A minibinder against an archaeal diphthine–ammonia ligase

The target is an archaeal diphthine–ammonia ligase, the enzyme that completes the modified histidine diphthamide, and the sequence used may represent only one domain. Its binding site is mostly helical, with some contribution from loops.

Target sequence: MQLSVSSLKAVVLFSGGKDSSLALLWAINRRLKIEALVSIIPYREDSYMFHVPNVKLTELQAKAARLPYISFPSYGLKEEEVLELEKLLEKIDVDVVVSGVISSVYQKNRISEVCAKLGLESLTPLWHANETLLLLNLVNSGFDVKFSGVYALGFTRNWLGRKLDHSVIADLILLKKRYGISIAGEGGEYETVVLDAPFFKSRIVIIESETCWDGSRGQFLIKKAELMEKRSVEK

Starting binder, 71 residues: MKTKLEKLKERIERAIKEFNGPEAKKLSKEILKILGTSKSEEEIGEKLIKLLKKFPKELGEIFRKIFFEPD

Computed backbone of the complex, before any changes:
Amino acid sequence: MQLSVSSLKAVVLFSGGKDSSLALLWAINRRLKIEALVSIIPYREDSYMFHVPNVKLTELQAKAARLPYISFPSYGLKEEEVLELEKLLEKIDVDVVVSGVISSVYQKNRISEVCAKLGLESLTPLWHANETLLLLNLVNSGFDVKFSGVYALGFTRNWLGRKLDHSVIADLILLKKRYGISIAGEGGEYETVVLDAPFFKSRIVIIESETCWDGSRGQFLIKKAELMEKRSVEK
Amino acid sequence: MKTKLEKLKERIERAIKEFNGPEAKKLSKEILKILGTSKSEEEIGEKLIKLLKKFPKELGEIFRKIFFEPD
């Protein structure tokens, strides 16, 4: 019986979208001790003009999961983000950093460089995951995932706020066939927000939202949301 | 060097060999048929989605088992 791995202390880099939430599920299933969810919050001087969809919900998602939460601002400079992450990780007593990176060598290397400098292990459980299986796993694991932004040819206004389900996966496959998009959104085609997950103790209910569409791209902006008690095992 | 399609097929094959749930024999037969007749990841996804409608719980368990499996 091997117990030493299950006692490792971790931070999970957490954007609140489907990938980082699935990586968090992996970390929980590996019995890592989650010391914090760590989020990078984009700085905004004029917050209504250049919203990053639903990033502000990461604190609410951490509360829904009953996990510790830490955030730090990003001013758009990649080198500053690495330095801020490094500063944070120096102060937290952890062994590993978990992230939901799938195919970005740049992102994976940035995280690995910080970890190597600090003597930490970088874990990327979704690295090169099959995109179809990734989406099927989200749906079949009971994630409530909504499209919070769409940015690529073939997407329409009707995708905004749409829940990820089996029919949506089929539609993404059709878009891949026609336009060559990544069905997991790895080319920046779309963004997502997670409103429920198997590890949430409470679910997130949208109270107020807004859809912005400019004719080719759009965002589903959650203006107000609350935690609601989850029902016990559903009928 | 294996293609993405070959890696996907191998991961699915390993998962069904270890599946012991309800309807394991029947489901394994259906999945192996999908793997043998499909020429792309897209075809596999489409056929698995259709099969999920018939075996939602059983396939859900299989997908969770292959989650994060190394290649």
């Amino acid at each position: 019986m091997q117990l030493s791995v299950s006692s490792l202390k971790a931070v999970v880099l957490f954007s609140g979208g489907k990938d980082s939430s699935l990586a968090l599920l992996w970390a929980i299933n590996r019995r890592l001790k989650i010391e914090a969810l760590v989020s990078i919050i984009p700085y905004r001087e004029d917050s209504y003009m250049f919203h990053v969809p639903n990033v502000k919900l990461t604190e609410l998602q951490a509360k829904a999961a009953r996990l510790p939460y830490i955030s730090f601002p990003s001013y758009g400079l990649k080198e500053e983000e690495v330095l801020e992450l490094e500063k944070l990780l120096e102060k937290i007593d952890v062994d590993v950093v978990v992230s939901g990176v799938i195919s970005s060598v740049y992102q994976k290397n940035r995280i690995s460089e910080v970890c190597a400098k600090l003597g930490l292990e970088s874990l990327t459980p979704l690295w090169h995951a099959n995109e179809t299986l990734l989406l099927l796993n989200l749906v079949n694991s009971g994630f409530d995932v909504k499209f919070s932004g769409v940015y690529a040819l073939g997407f329409t206004r009707n995708w905004l706020g749409r829940k990820l389900d089996h029919s949506v996966i089929a539609d993404l496959i059709l878009l891949k066939k026609r336009y060559g998009i990544s069905i997991a959104g790895e080319g920046g085609e779309y963004e997502t927000v997670v409103l429920d997950a198997p590890f949430f103790k409470s679910r997130i209910v949208i109270i107020e939202s807004e859809t912005c569409w400019d004719g080719s791209r759009g965002q589903f902006l959650i203006k107000k949301a609350e935690l609601m008690e989850k029902r016990s095992v559903e009928k | 060097m294996k293609t993405k399609l070959e890696k996907l097929k191998e991961r699915i094959e390993r998962a069904i060999k270890e599946f012991n749930g309800p309807e394991a024999k029947k489901l394994s037969k259906e999945i192996l048929k999908i793997l043998g007749t499909s020429k792309s990841e897209e075809e596999i996804g489409e056929k698995l989605i259709k099969l999920l409608k018939k075996f939602p719980k059983e396939l859900g368990e299989i997908f969770r088992k292959i989650f994060f499996e190394p290649d």

The site includes the target's Leu22 and Trp26, a loop leading through His128 to Asn130, a helical stretch from Thr132 to Ser141, and another from His166 to Lys177. The binder approaches with helices 1, 3 and 4. All structures here are computed, and every effect on binding is a prediction drawn from them. Each variant is made from, and compared with, the incumbent, the best design up to that point. Edited positions always belong to the binder, and the residues they contact belong to the target.

1. Phe68 to Lys alters a helix 4 residue that rests against the target's Leu22 and Trp26. For the binder carrying this edit, association is predicted to be disfavored relative to the incumbent, which stays. The variant cannot be placed reliably on the target, so its contacts are unknown. A charged, flexible side chain is probably a poor substitute for a ring beside leucine and tryptophan.

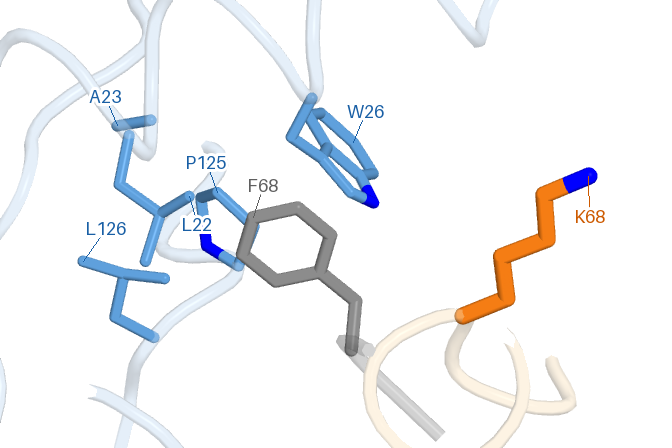
Phe68 to Lys near Leu22, Trp26, Pro125 and Leu126, with the old side chain in gray, the new one in orange and target residues in blue. The close-ups each come from a single predicted structure, whose polar contacts are dashed; a bond that most other predictions lack is treated as absent in the text.

2. Leu48 to Phe enlarges a helix 3 residue that has no consistent contact with the target. The predicted effect on binding is neutral, and the edit is not kept. The ring does reach the target's Leu133, but this added contact apparently contributes little.

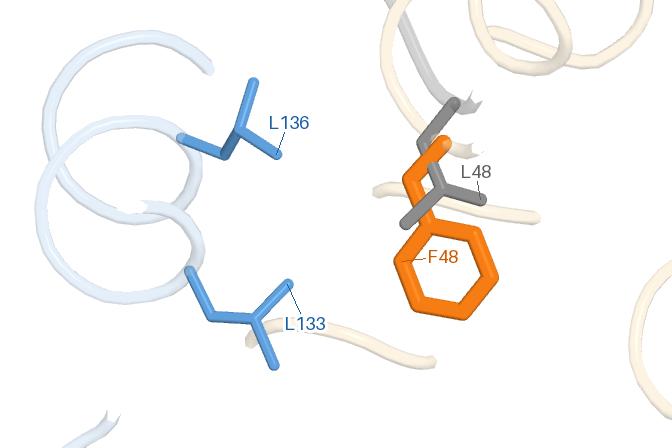
Leu48 to Phe, with the target's Leu133 and Leu136.

3. Ile49 to Phe changes the next residue of helix 3, which lies against the target's Ile169 and Ala170. The modeled interface is much better than the incumbent's, and the variant takes its place. Phe49 keeps both partners and also reaches Leu136, His166 and Ile173. The ring probably fills a largely nonpolar space between two target helices that isoleucine only partly occupies. Elsewhere, binder Lys4 meets His128, Leu8 leaves Leu133, and Glu41 now bonds to Asn130 through its backbone.

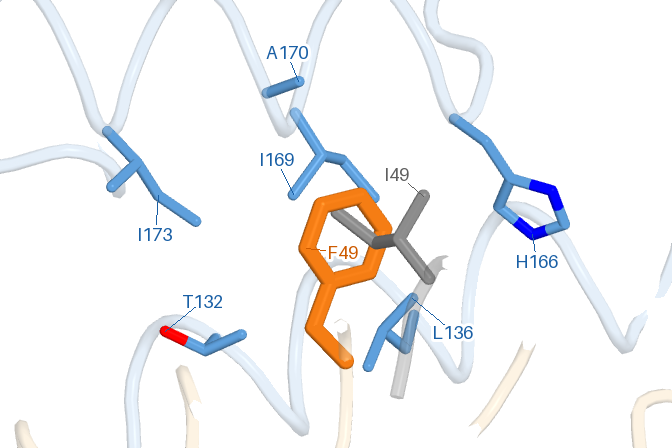
Ile49 to Phe among the target's Thr132, Leu136, His166, Ile169, Ala170 and Ile173.

4. Leu8 to Val shortens a helix 1 side chain that leans on the target's Asn130. With this edit, the computed association is less favorable than the incumbent's, and Leu8 stays. Valine only grazes Asn130, which suggests that it is too short to maintain the contact.

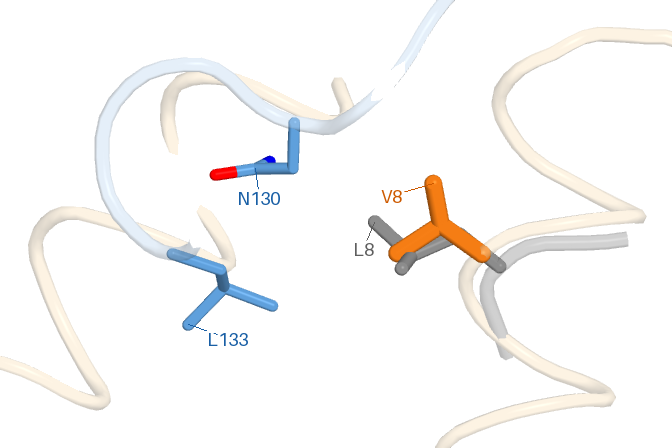
Leu8 to Val, with the target's Asn130 and Leu133.

5. Phe49 to Ile, Leu52 to Gln and Ile66 to Gln are made together. Phe49 spans the target surface from Leu136 to Ile173, Leu52 touches His166, and Ile66, on helix 4, brushes Leu133. The predicted effect is strongly unfavorable, and the incumbent stands. No dependable bound arrangement emerges. Losing the ring is a plausible cause, given variant 3, but the glutamines may share the responsibility.

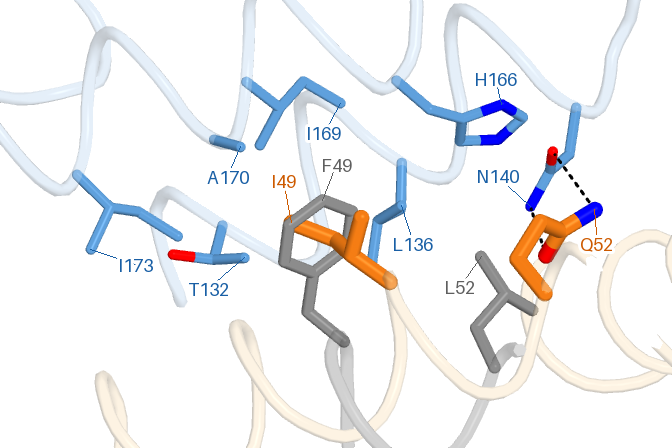
Phe49 to Ile and Leu52 to Gln, with target residues including Leu136, Asn140, His166 and Ile173.

6. Leu8 to Phe, Glu41 to Gln and Phe68 to Ile are combined. In the incumbent, Leu8 touches the target's Asn130, the backbone of Glu41 on helix 3 hydrogen-bonds to that same residue, and Phe68 lies against Leu25 and Trp26. The modeled interface is much worse, and none of the edits is kept. Phe8 adds Leu133, and Gln41 preserves the backbone bond. Ile68 touches Asn29 and bonds to Trp26 through its backbone, while binder Phe67 leaves Leu22 and Trp26 for Leu133 and Leu134. This rearrangement of helix 4 contacts may be costly, although no edit is isolated.

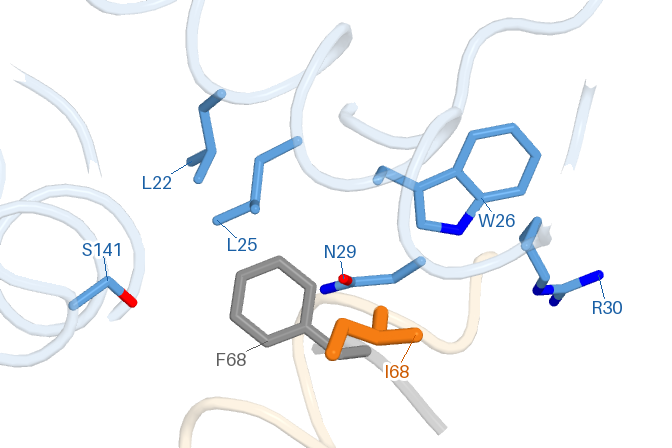
Phe68 to Ile near the target's Leu22, Leu25, Trp26 and Asn29.

7. Glu41 to Tyr, Glu46 to Gly and Gly60 to Asn come next. Glu41 has its backbone bond to the target's Asn130, Glu46 on helix 3 touches Ile173 and forms a salt bridge with Lys177, and Gly60 on helix 4 just reaches Asn140. For this variant, association is predicted to be strongly disfavored, so the incumbent remains. Tyr41 adds hydrogen bonds to the target backbone at His128 and Asn130, and Asn60 bonds to Asn140, while Gly46 loses both partners. Glycine may also destabilize the helix, but the cost cannot be assigned to one edit. New hydrogen bonds evidently do not guarantee a better design.

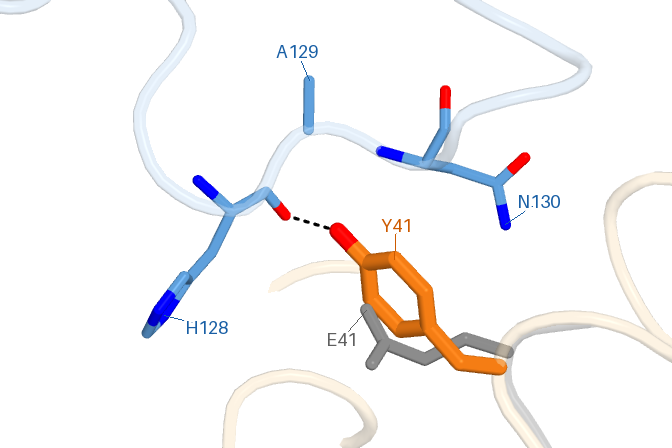
Glu41 to Tyr beside the target's His128, Ala129 and Asn130.

8. Leu52 to Glu puts a carboxylate where helix 3 rests on the target's His166. The predicted effect on binding is strongly favorable, and this variant becomes the incumbent. Glu52 hydrogen-bonds to both Asn140 and His166. Amide and imidazole groups can each donate a hydrogen bond, so glutamate probably satisfies polar partners that leucine could at best cover.

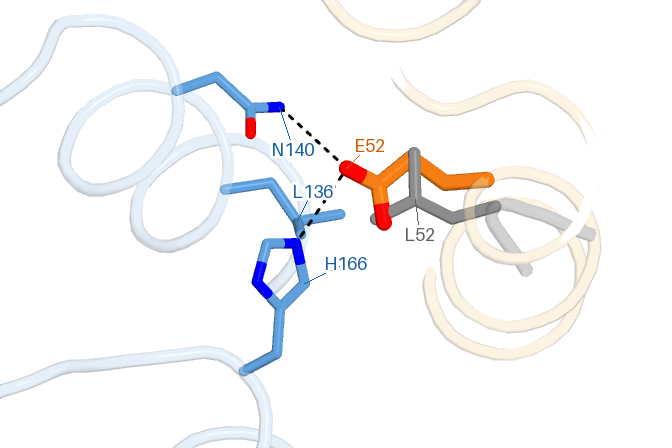
Leu52 to Glu, with the target's Leu136, Asn140 and His166.

9. Glu18 to Asp shortens a helix 1 residue that makes no lasting contact with the target. The modeled interface is about equal to the incumbent's, and the edit is dropped. Aspartate likewise stays clear of the target and preserves the charge, so little changes.

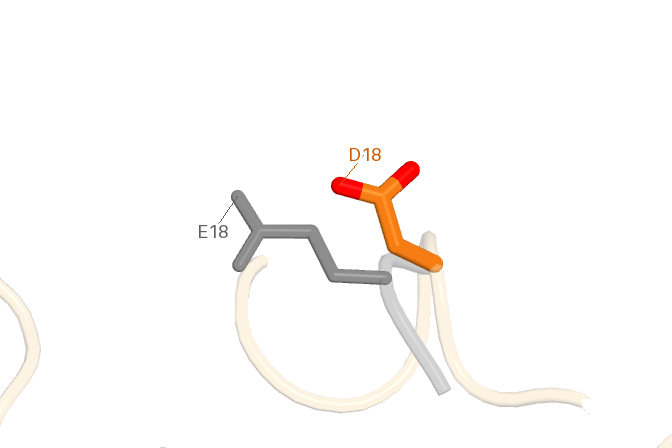
Glu18 to Asp, with no target residue near enough to be drawn.

10. Glu42 to Gln removes a charge from a helix 3 residue lying against the target's Lys176. The computed association is on par with that of the incumbent, which is retained. Glutamine keeps the contact, suggesting that the negative charge matters little here.

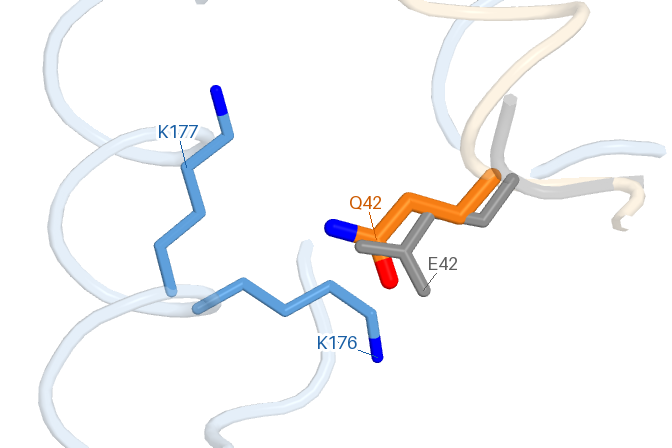
Glu42 to Gln beside the target's Lys176 and Lys177.

11. Glu46 to Arg reverses the charge of the residue that touches the target's Ile173 and pairs with Lys177. The predicted effect is neutral, and Glu46 stays. Arginine loses the salt bridge but still rests on Ile173. The ion pair therefore seems dispensable, perhaps because water competes for it. If position 46 contributed to the decline in variant 7, lost packing or helix stability is the likelier reason.

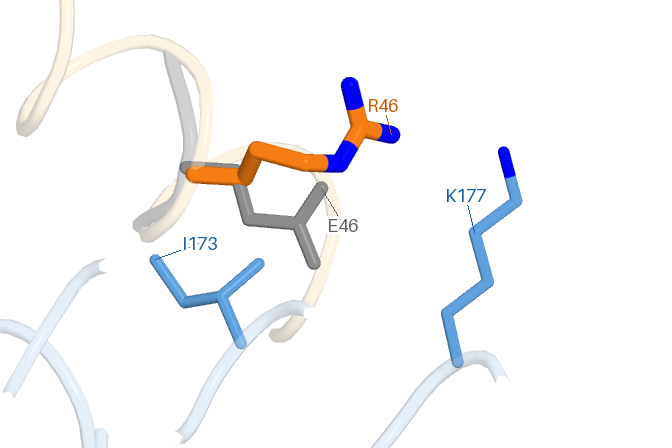
Glu46 to Arg, with the target's Ile173 and Lys177.

12. Lys4 to Arg on helix 1 is combined with Arg64 to Phe and Phe67 to Leu on helix 4. Lys4 touches the target's His128, the backbone of Arg64 bonds to Asn137, and Phe67 contacts Leu22, Trp26 and Leu126. The modeled interface is better than the incumbent's, and all three edits are carried forward. Arg4 stays on His128, while Phe64 keeps the backbone bond and lays its ring against Leu25 and Asn137. Leu67 gives up Trp26, retains Leu22 and Leu126, and gains Leu133, Leu134 and Asn137. Binder Arg11 also bonds to the His128 backbone, and Phe68 loses some contacts, including Leu25. Helix 4 may fit the leucine-rich surface more closely, but the credit belongs to the set.

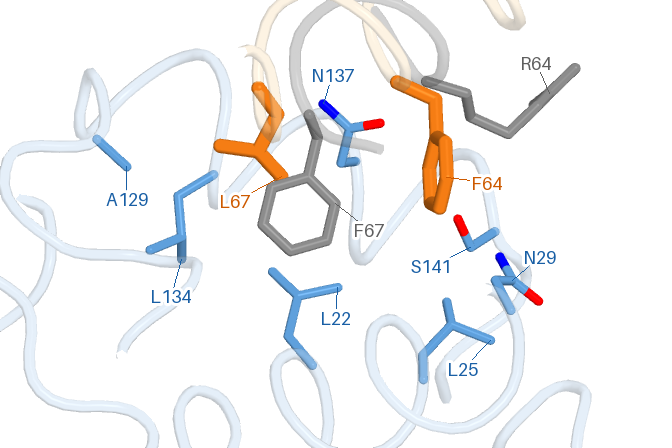
Phe67 to Leu and Arg64 to Phe, with target residues including Leu22, Leu25, Leu134 and Asn137.

13. Glu18 to Asp is tried in the new incumbent, where the glutamate still has no regular target partner. Association is predicted to be about as favorable as before, and the edit is not adopted. Aspartate again finds no partner, as expected for a position outside the interface.

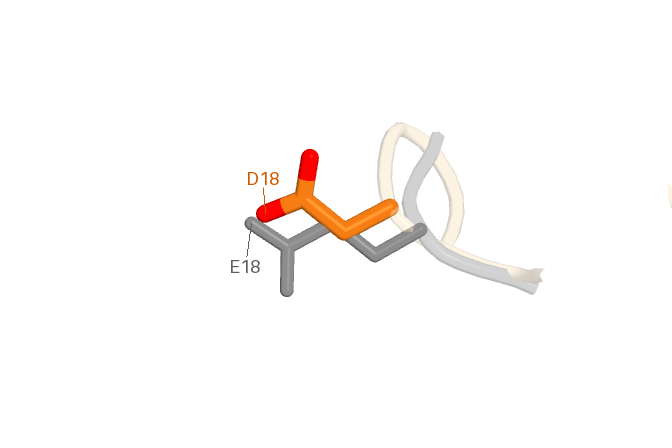
Glu18 to Asp in the later design, with no target residue within drawing range.

14. Phe49 to Ile is now made alone, replacing a ring that contacts the target's Thr132, Leu136, His166, Ile169, Ala170 and Ile173. The predicted effect is strongly unfavorable, and Phe49 stays. Isoleucine holds only Leu136, and binder Phe64 no longer rests against Asn137. Together with variant 3, this suggests that the site needs the ring's breadth as well as its nonpolar character.

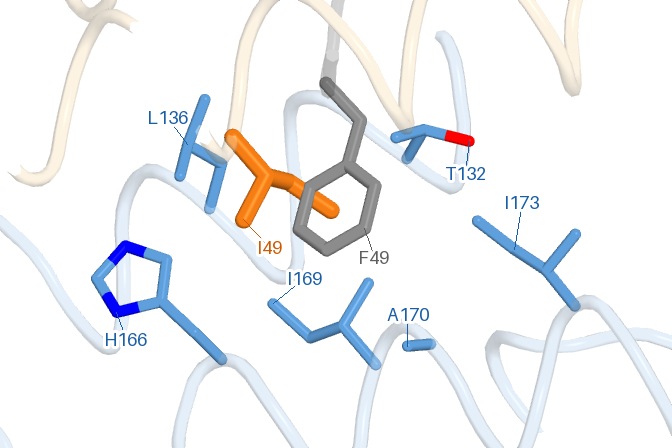
Phe49 to Ile among the target's Thr132, Leu136, His166, Ile169, Ala170 and Ile173.

15. Arg4 to Ser, Arg11 to Ser and Glu52 to Gln are made together. Arg4 touches the target's His128, Arg11 on the same helix bonds to its backbone, and Glu52 lies on Leu136 while bonding to Asn140 and His166. The modeled interface is much worse, so the incumbent is unchanged. Neither serine maintains a target contact, and Gln52 keeps only the bond to Asn140. Binder residues 48, 49 and 64 also lose contacts. The decline could come from releasing the loop, losing the His166 bond, or both.

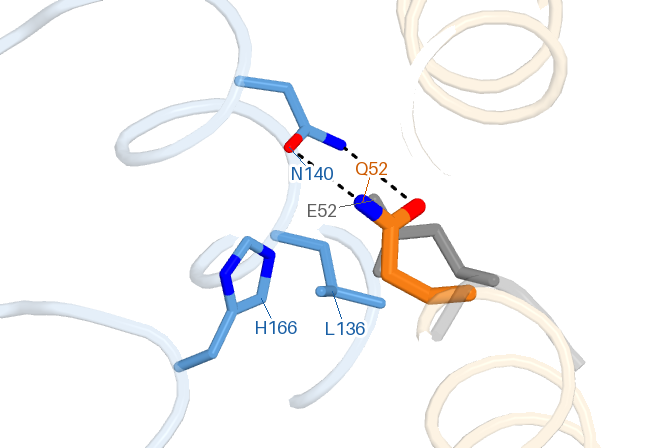
Glu52 to Gln, with the target's Leu136, Asn140 and His166.

16. Glu52 to Ile changes only the residue that covers the target's Leu136 and bonds to Asn140 and His166. For this binder, the computed association is far less favorable, and Glu52 is retained. Isoleucine keeps Leu136 but can form neither side-chain hydrogen bond, which probably accounts for much of the loss. Binder Leu8 and Arg11 also let go of the target loop, hinting at a wider shift.

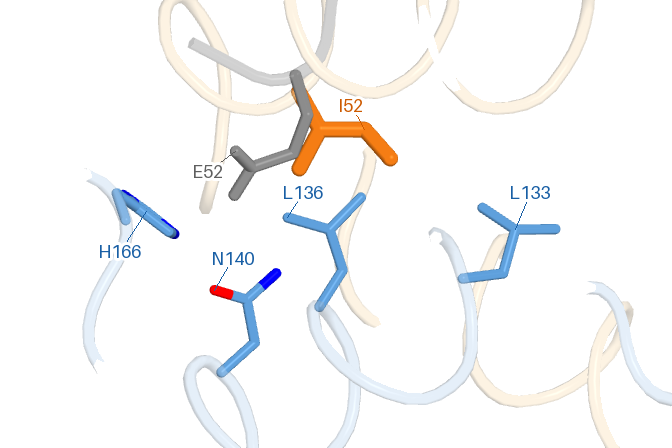
Glu52 to Ile near the target's Leu133, Leu136, Asn140 and His166.

17. Glu52 to Met offers a flexible, unbranched side chain in place of the same glutamate, with its Leu136 contact and bonds to Asn140 and His166. The predicted effect is strongly unfavorable, and the incumbent holds. Methionine touches Leu136 and Asn140 without making the hydrogen bonds, and Leu8 and Arg11 again lose the loop. Since leucine, isoleucine and methionine all fall well short of glutamate, polar pairing appears to matter more here than filling space.

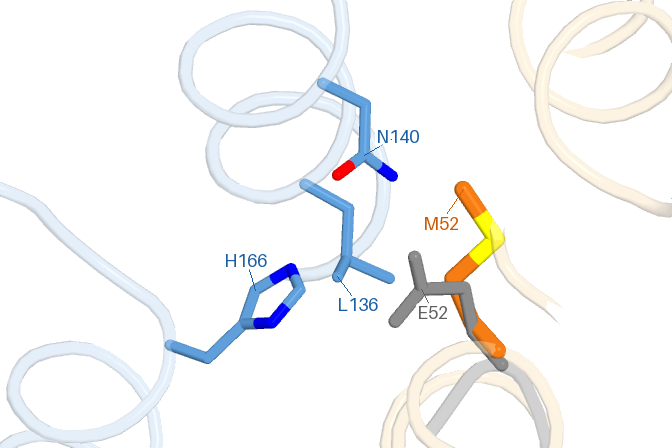
Glu52 to Met, with the target's Leu136, Asn140 and His166.

The best design overall is variant 12, which carries Lys4 to Arg, Ile49 to Phe, Leu52 to Glu, Arg64 to Phe and Phe67 to Leu. Its interface is modeled with confidence, and its predicted binding is far better than that of the starting binder.

Final binder: MKTRLEKLKERIERAIKEFNGPEAKKLSKEILKILGTSKSEEEIGEKLFKLEKKFPKELGEIFFKILFEPD

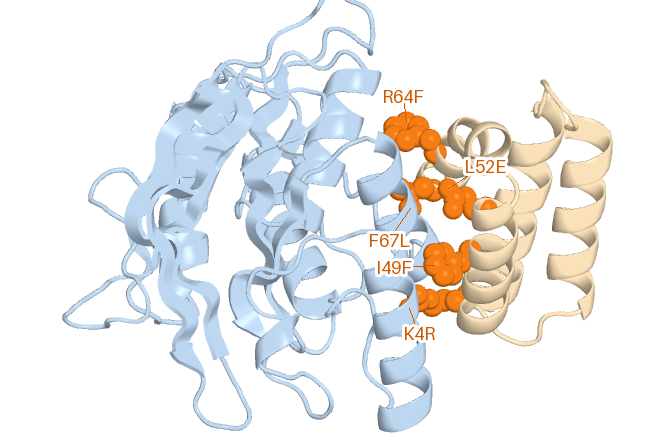
The whole final complex, with the target in pale blue, the binder in pale orange and the side chains that differ from the start as orange spheres.

Against this target, the predictions most clearly favor two residues on binder helix 3. Position 49 calls for a broad aromatic ring, spanning the target's Leu136 and the His166 to Ile173 stretch. Position 52 calls for a glutamate that bonds to both Asn140 and His166. On helix 4, the favored design presents nonpolar Phe63, Phe64, Leu67 and Phe68 to the surface around the target's Leu22, Leu25, Trp26 and Leu133. On helix 1, Leu8 reaches Asn130, and Arg4 and Arg11 engage His128. The edits at 4, 64 and 67 are supported only as a group.

The predictions argue against isoleucine at binder position 49, nonpolar side chains at 52, lysine at 68 and valine at 8. They are largely indifferent to the charge changes tried at 42 and 46, to a ring at 48 and to aspartate at 18.